# Side-chain fit in a nanobody against a stress responsive alpha-beta barrel protein

The site on this bacterial stress responsive alpha-beta barrel domain-containing protein poses a mixed chemical problem. It is mostly helical, with alanines, prolines, a leucine and a valine lying among glutamates and other polar residues. A binder has to cover the nonpolar surface without leaving the charged groups short of water or hydrogen bonds.

Target sequence, possibly one domain of the protein: MTTHIVLWKLADPAKKAEQAAEMKRRLENLVGQVPGLVSAKVAQGFNGYDVALVSTHESREALALYQEHPAHVAVKQYVHTVVSDRASCDFDAE

Starting nanobody (VHH): EVQLLESGGGEVQPGGSLRLSCAASGFTSDRFMMSWYRQAPGKQREWVSTISSSGITVYAESVKGRFTISRDNAKNTLYLQMSSLRAEDTAVYYCATAILVRLPSGRPIVVAYWGQGTLVTVKP

Co-folded model of the target and the binder:
């Protein structure tokens, strides 16, 4: 089990709620489409970063597959249009 | 037209081995992610294994170490080598792929393609 954490800043603060909701809808919908993606939760942040994703994957290989999956690629195309900064941290269950 | 055709299902004793094949046509399958799924009677379909276009292989925990996904790009064919089979592996096995397609508007969507399935029965 591998956990994937991503934090984003949105480029337009006036659209934060709208865009965070759209990111949540698109990212969470990947569960059931992407093999080895176990869970995904997206939430609007209030301190530092604007949007957070926490996802869990069967393994490091499943996370690598997620990065390549066409459904995730389609979501990234949207996310790239609205974000100005990204940070990530991945770790194994222990 | 994209078509996926599974074969190689059948009856096998516990601890036995079986190799499933998925013949792909209408597309070059090595450019796309290919997956195996299975559905046991009365249960939801579950993911088994995936191989990516770059050759990354991923397995569900329940089959890890017992099943091997591979492909033969010259034959446009996906394989699932199953070993150490158990009663809980009894299911219809499906080959699947997902392809990113752009609508006339430029909007990307993902279209899923499925085979008809092949039955694997592990005798009690």
């Amino acid at each position: 089990m591998t956990t994937h954490i991503v934090l984003w800043k949105l480029a337009d603060p006036a659209k934060k709620a709208e865009q965070a909701a759209e990111m949540k809808r698109r990212l969470e919908n990947l569960v059931g489409q992407v093999p080895g993606l176990v869970s995904a939760k997206v939430a609007q942040g209030f301190n530092g970063y604007d949007v957070a994703l926490v996802s869990t994957h069967e393994s490091r290989e499943a996370l690598a597959l997620y990065q390549e999956h066409p459904a995730h690629v389609a979501v990234k195309q949207y996310v790239h249009t609205v974000v100005s900064d990204r940070a990530s941290c991945d770790f194994d269950a222990e | 037209e994209v078509q996926l055709l599974e074969s190689g299902g059948g009856e096998v004793q516990p601890g036995g081995s079986l190799r499933l094949s998925c013949a792909a046509s209408g597309f070059t399958s090595d450019r796309f992610m290919m997956s195996w799924y299975r559905q046991a009677p009365g249960k939801q379909r579950e993911w088994v294994s995936t191989i990516s276009s770059s050759g990354i292989t991923v397995y569900a925990e329940s089959v890890k170490g017992r099943f091997t996904i591979s492909r033969d790009n010259a034959k446009n064919t996906l394989y699932l080598q199953m070993s150490s089979l158990r009663a809980e592996d009894t299911a219809v096995y499906y080959c699947a792929t997902a392809i990113l397609v752009r609508l006339p508007s430029g909007r990307p969507i993902v279209v899923a393609y499925w085979g008809q399935g092949t039955l694997v029965t592990v005798k009690p």

All structures and binding effects described here are computed predictions, not laboratory measurements. Each candidate is built on and compared with the parent, the best design so far. Numbering is sequential along each chain rather than by an antibody scheme, and residues are the binder's unless marked as the target's.

## 1. M33V

Met33 in CDR1 lies against target Leu65, Glu68 and His69. With valine here, predicted affinity rises, and the candidate becomes the parent. Val33 meets target His69 and Pro70, suggesting that a compact branched side chain fits better than a long one. Elsewhere, target Glu58 loses its contact with framework Trp47 but also moves clear of the binder's Glu61, which may ease charge repulsion.

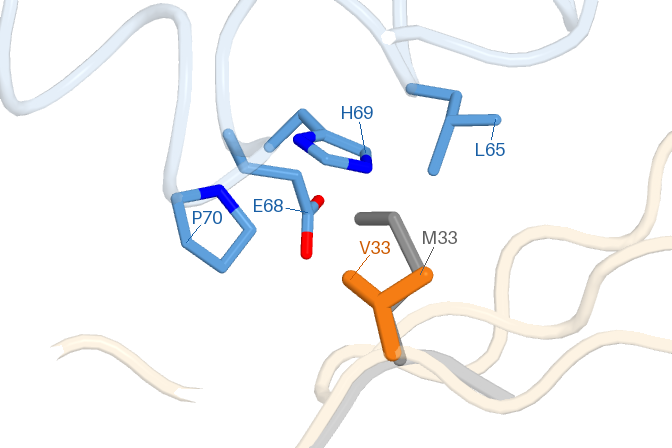
M33V with target Leu65, Glu68, His69 and Pro70, showing the old side chain in gray, the new one in orange and target residues in blue. In every panel, a dashed line is a polar contact in that particular model; the discussion ignores those that don't recur across predictions.

## 2. S52K

Ser52 in CDR2 rests against target Glu68 and hydrogen-bonds to it. Lysine brings a large predicted loss, and no reliable complex is modelled. Although its charge complements glutamate, it is probably too long for the space that serine occupies.

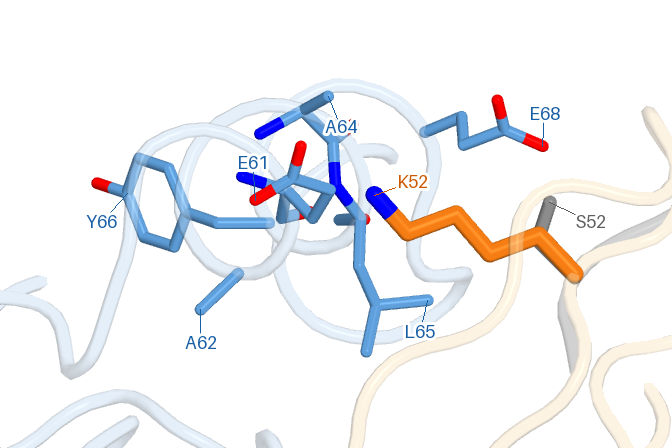
S52K laid onto the parent's pose, with target Glu61, Ala62, Ala64, Leu65, Tyr66 and Glu68.

## 3. L100I/V110P

In CDR3, Leu100 contacts target Ala74, while Val110 covers target Pro70 and Ala71. The candidate is a poorer predicted binder. Ile100 shifts to target Pro70, and Pro110 keeps only target Ala71. Both substitutions restrict backbone freedom and could alter how the loop meets the helix, so either may be responsible.

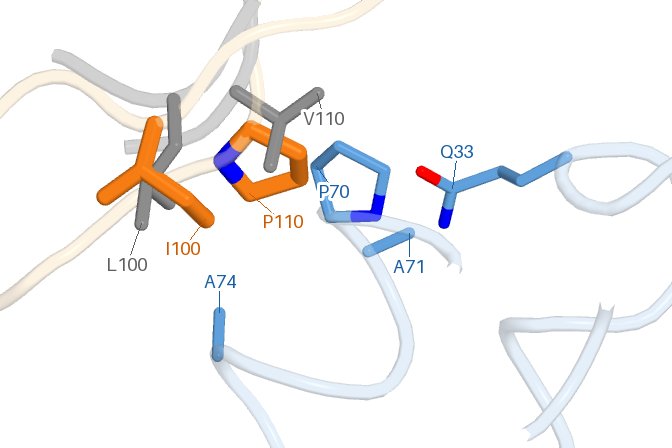
L100I/V110P with target Gln33, Pro70, Ala71 and Ala74.

## 4. A98E/A112E

Two CDR3 alanines become glutamate: Ala98, which grazes target His69 and Pro70, and Ala112, which has no lasting contact. Predicted affinity falls sharply, leaving the binding mode uncertain. Crowding at position 98 is plausible, as is a penalty for bringing two negative charges toward an acidic site.

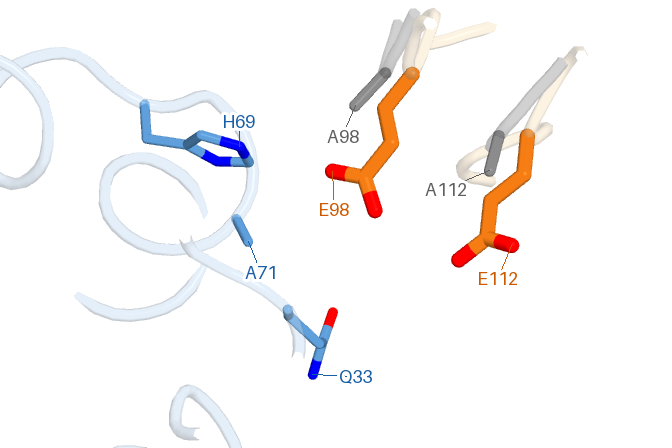
A98E/A112E overlaid on the parent's pose, with target Gln33, His69 and Ala71.

## 5. V58R/L100M

Val58 in CDR2 sits against target Glu61, Ala62 and Leu65, and Leu100 against target Ala74. Together the substitutions are expected to hurt badly, and the nanobody cannot be placed with confidence. Arginine may put too much length and charge into a largely nonpolar contact, though methionine's share is unknown.

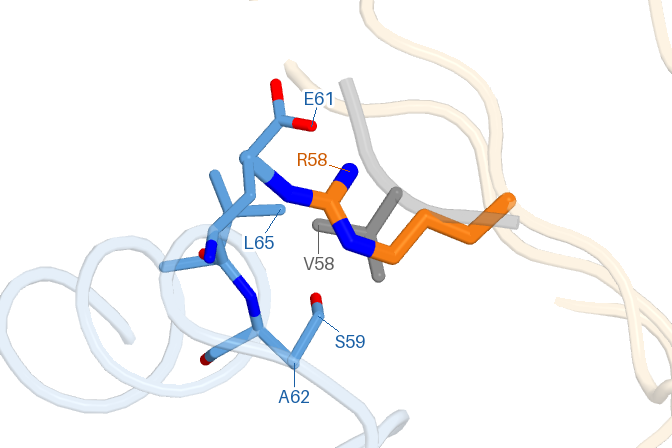
V58R with target Ser59, Glu61, Ala62 and Leu65.

## 6. S52A/L100Y

Alanine replaces Ser52, a hydrogen-bond partner of target Glu68, and tyrosine replaces Leu100 beside target Ala74. Predicted affinity is far lower, with no dependable structure of the complex. The missing serine hydroxyl, the bulky ring against the helix, or both could account for it.

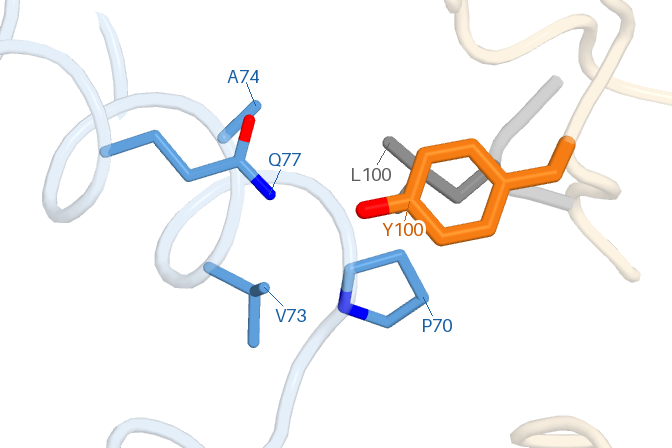
L100Y laid onto the parent's pose, with target Pro70, Val73, Ala74 and Gln77.

## 7. D30S/V111I

Neither Asp30 in CDR1 nor Val111 in CDR3 consistently touches the target. Predicted affinity is essentially unchanged, and the parent stays. The new residues also remain out of contact, which probably explains the tolerance. Leu100 picks up target Val73 without evident benefit.

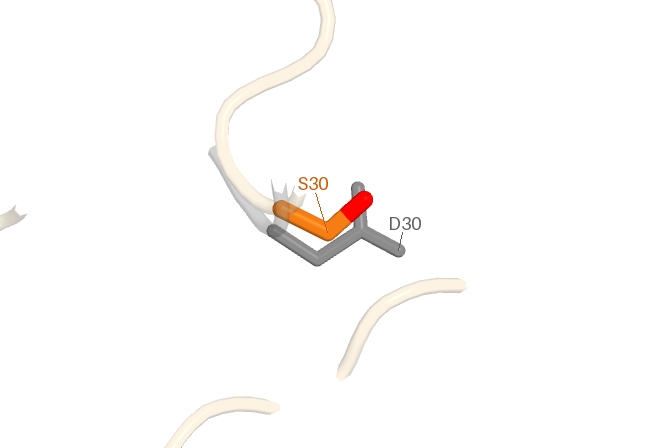
D30S, with no target residue near enough to be drawn.

## 8. V33H

Histidine replaces Val33, which abuts target His69 and Pro70. This is a much poorer predicted binder, and its pose is unresolved. A rigid, polar ring probably suits this spot less than a small aliphatic group, in keeping with valine's advantage over the larger methionine.

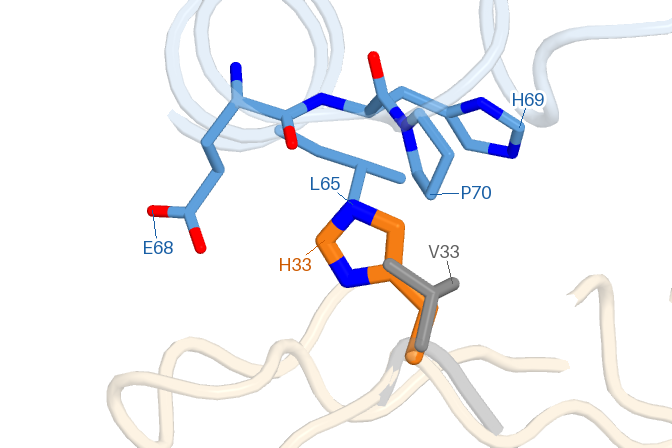
V33H superimposed on the parent's pose, with target Leu65, Glu68, His69 and Pro70.

## 9. S53W/V58L

In CDR2, Ser53 hydrogen-bonds to target Glu68, and Val58 contacts target Glu61, Ala62 and Leu65. The pair gives a predicted gain, and both substitutions join M33V in the parent.

Leu58 keeps valine's partners and also reaches target Pro35, while Trp47 loses target Gly36. Trp53 only brushes target Glu68, so the Ser53 hydrogen bond appears dispensable. Leucine's longer nonpolar reach is one possible explanation, but the two substitutions are not separated here.

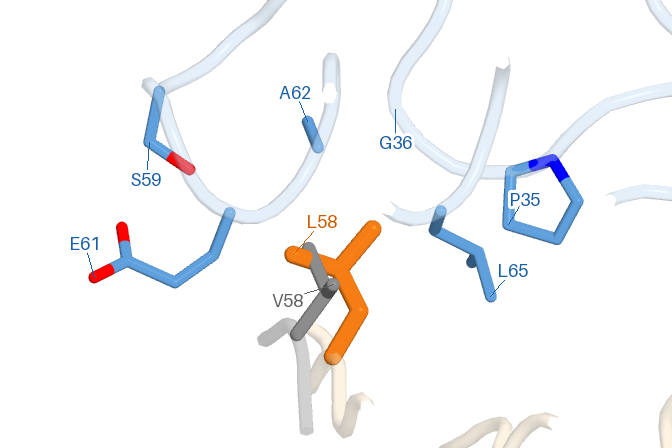
V58L with target Pro35, Gly36, Ser59, Glu61, Ala62 and Leu65.

## 10. L58V/R102I

Leu58, spanning target Pro35, Glu61, Ala62 and Leu65, returns to valine. In CDR3, isoleucine replaces Arg102, which hydrogen-bonds to target Gln77. Predicted affinity holds about level, so neither is carried forward.

Val58 gives up target Pro35, and Ile102 only skims target Gln77. Either both lost interactions matter little, which would point to Trp53 in candidate 9, or the two substitutions offset each other.

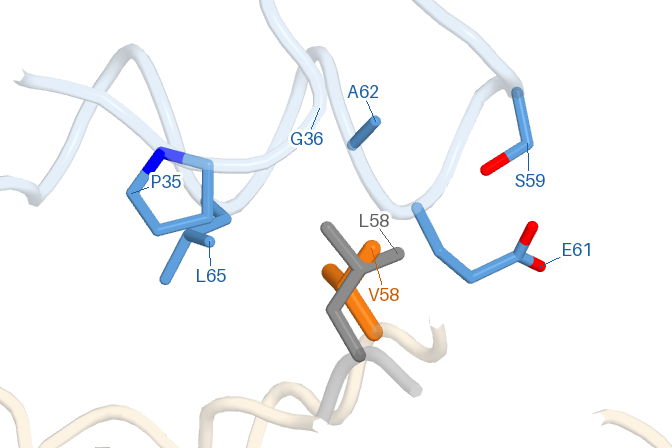
L58V with target Pro35, Gly36, Ser59, Glu61, Ala62 and Leu65.

## 11. V33M/I56T

Val33 touches target His69 and Pro70, and Ile56 in CDR2 lies across target Ala64, Leu65 and Glu68. Predicted affinity falls. Met33 returns to target Leu65, Glu68 and His69, while Thr56 contacts only target Glu61. Candidate 1 suggests that methionine bears some of the cost, and the smaller, more polar threonine may add to it by covering less of the helix.

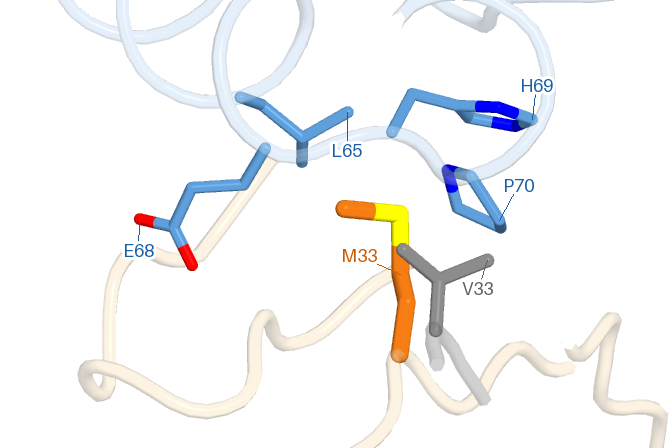
V33M with target Leu65, Glu68, His69 and Pro70.

## 12. F32M/S52T

Phe32 in CDR1 makes marginal contact with target Pro70, and Ser52 hydrogen-bonds to target Glu68. The result is a large predicted loss. Met32 has no stable partner, and Thr52 loses the hydrogen bond, merely grazing target Leu65. Threonine's extra methyl may keep its hydroxyl out of position, although removing the phenylalanine could also unsettle CDR1.

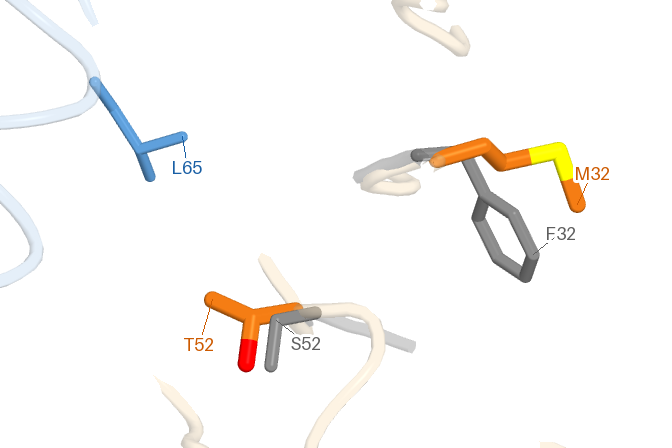
F32M/S52T with target Leu65, the parent laid onto the candidate's pose.

## 13. L58H/V110L

Leu58 contacts target Pro35, Glu61, Ala62 and Leu65, while Val110 sits on target Pro70 and Ala71. Predicted affinity drops steeply, and no convincing pose emerges. Like arginine, histidine may be too polar for position 58, where valine and leucine both serve. Leucine could also be too large at position 110.

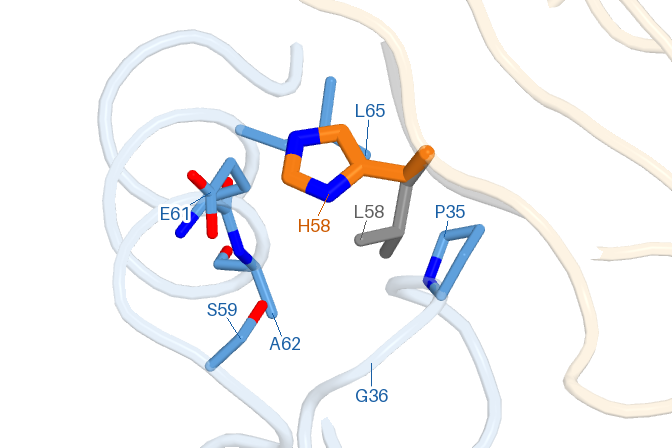
L58H laid onto the parent's pose, with target Pro35, Gly36, Ser59, Glu61, Ala62 and Leu65.

## 14. I99V

Ile99 in CDR3 lightly touches target Pro70. Shortening it makes no appreciable difference to predicted affinity, and the parent is kept. Val99 makes the same faint contact, so the extra carbon seems to contribute little.

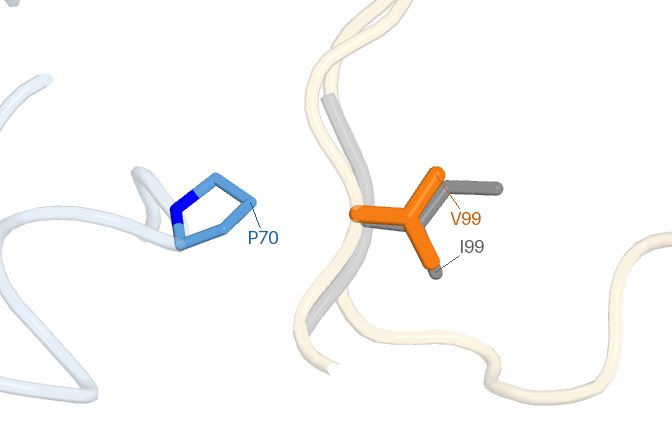
I99V beside target Pro70.

## 15. S52G/T57S

Ser52 holds target Glu68 through a hydrogen bond and close packing, and Thr57, also in CDR2, just reaches target Glu61. The combination is expected to hurt.

Gly52 has only slight contact with target Leu65 and Glu68, and Ser57 has none that persists. The loop's contacts rearrange: the Trp53 backbone hydrogen-bonds to target Glu68, Ile56 trades target Glu68 for target Glu61, and Thr50 gains target Pro35. This may partly compensate for the missing hydroxyl, which would explain a milder loss than in the other candidates that replace Ser52.

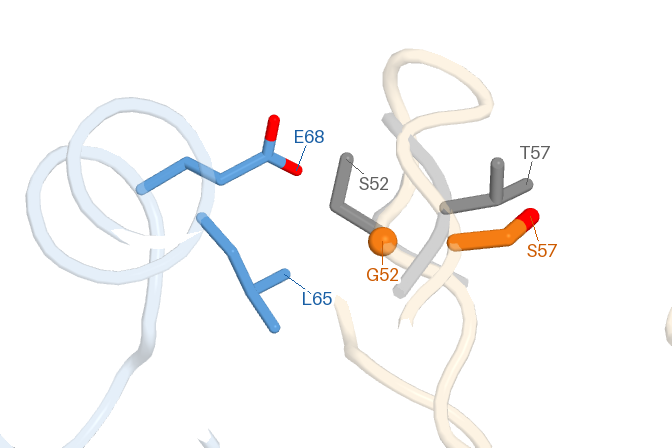
S52G/T57S with target Leu65 and Glu68.

## 16. T50F

Thr50 in CDR2 rests on target Leu65. Phenylalanine makes a far poorer predicted binder, for which no trustworthy complex is obtained. An aromatic ring can pair well with leucine, but here it probably lacks room and forces the surfaces apart.

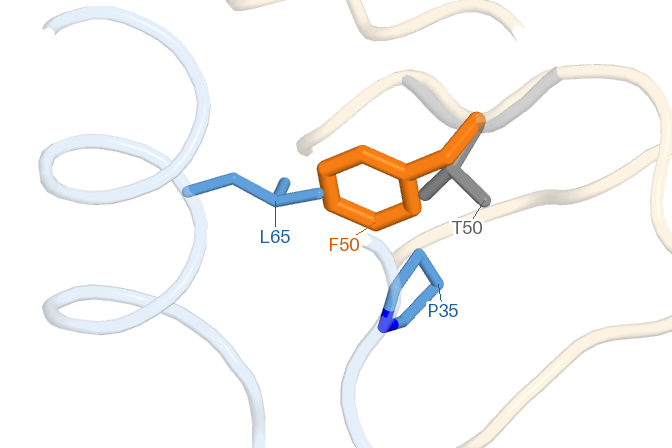
T50F overlaid on the parent's pose, with target Pro35 and Leu65.

## 17. R31I/R102I

Two arginines become isoleucine: Arg31 in CDR1, which brushes target Pro70, and Arg102, which hydrogen-bonds to target Gln77. Predicted affinity is higher, and both substitutions enter the parent.

Ile31 settles onto target Pro70 and Val73, a nonpolar patch suited to an aliphatic side chain, while Ile102 scarcely touches target Gln77. The contacts favor R31I as the explanation, as does the neutral outcome of candidate 10, but neither substitution is tested alone.

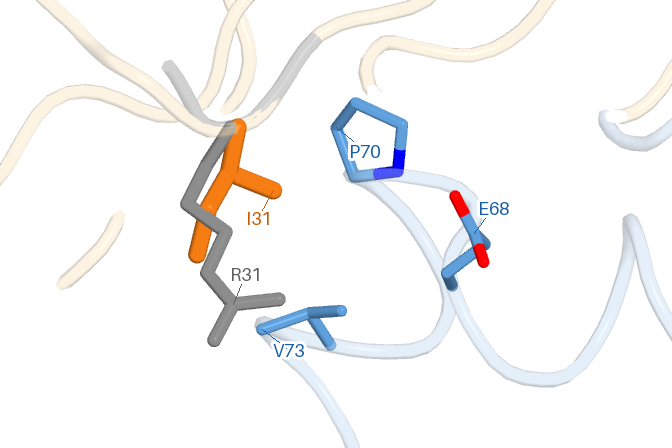
R31I with target Glu68, Pro70 and Val73.

## 18. V33S/I102V

Val33 sits against target His69 and Pro70, and Ile102 is at the edge of target Gln77. Shrinking both produces a predicted loss. Ser33 retains only weak contact with valine's partners, and Val102 has no steady contact. Reduced nonpolar packing at position 33 is the likelier cause, since position 102 has little contact to lose.

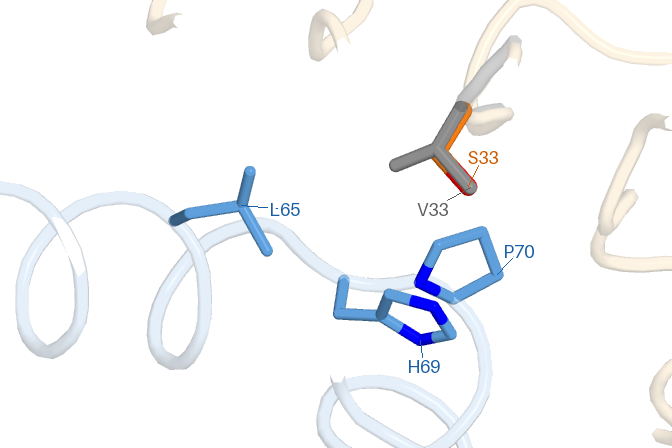
V33S with target Leu65, His69 and Pro70.

## The best design and what the target wants

Candidate 17 is the best of the series. It carries R31I/M33V/S53W/V58L/R102I and is a far better predicted binder than the starting nanobody, with a confidently modelled interface.

Final sequence: EVQLLESGGGEVQPGGSLRLSCAASGFTSDIFVMSWYRQAPGKQREWVSTISWSGITLYAESVKGRFTISRDNAKNTLYLQMSSLRAEDTAVYYCATAILVILPSGRPIVVAYWGQGTLVTVKP

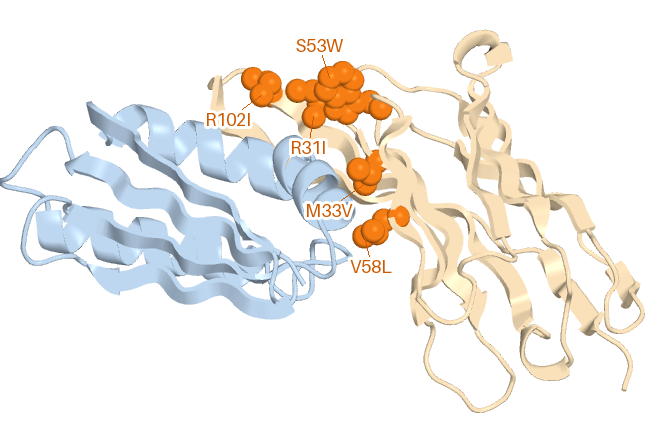
The whole final complex, with the target in pale blue, the binder in pale orange and side chains that differ from the start as orange spheres.

The predictions favor a small polar anchor surrounded by closely fitted aliphatic side chains. Ser52 and Ser54 hydrogen-bond to target Glu68, with Trp53 packed against it. Every candidate that replaces Ser52 has lower predicted affinity, although only lysine is tested alone.

Around target Leu65, the favored residues are a small Thr50, a nonpolar Ile56, and leucine or valine at position 58, with Trp47 on nearby target Pro35. Position 33 is best served by valine against target His69 and Pro70: methionine and histidine are predicted to do worse, and serine probably offers too little packing. Further along, Ile31, Leu100, Pro108 and Val110 cover target Pro70, Ala71, Val73, Ala74 and Gln77 with medium-sized nonpolar groups.

The predictions argue against bulk at positions 33, 50 and 52. On the weaker evidence of paired substitutions, they also disfavor polar or charged residues at 58, glutamates at 98 and 112, and reshaping Leu100 or Val110. Positions 30, 99 and 111 appear to tolerate modest changes, and the side-chain hydrogen bonds from 53 and 102 need not be preserved.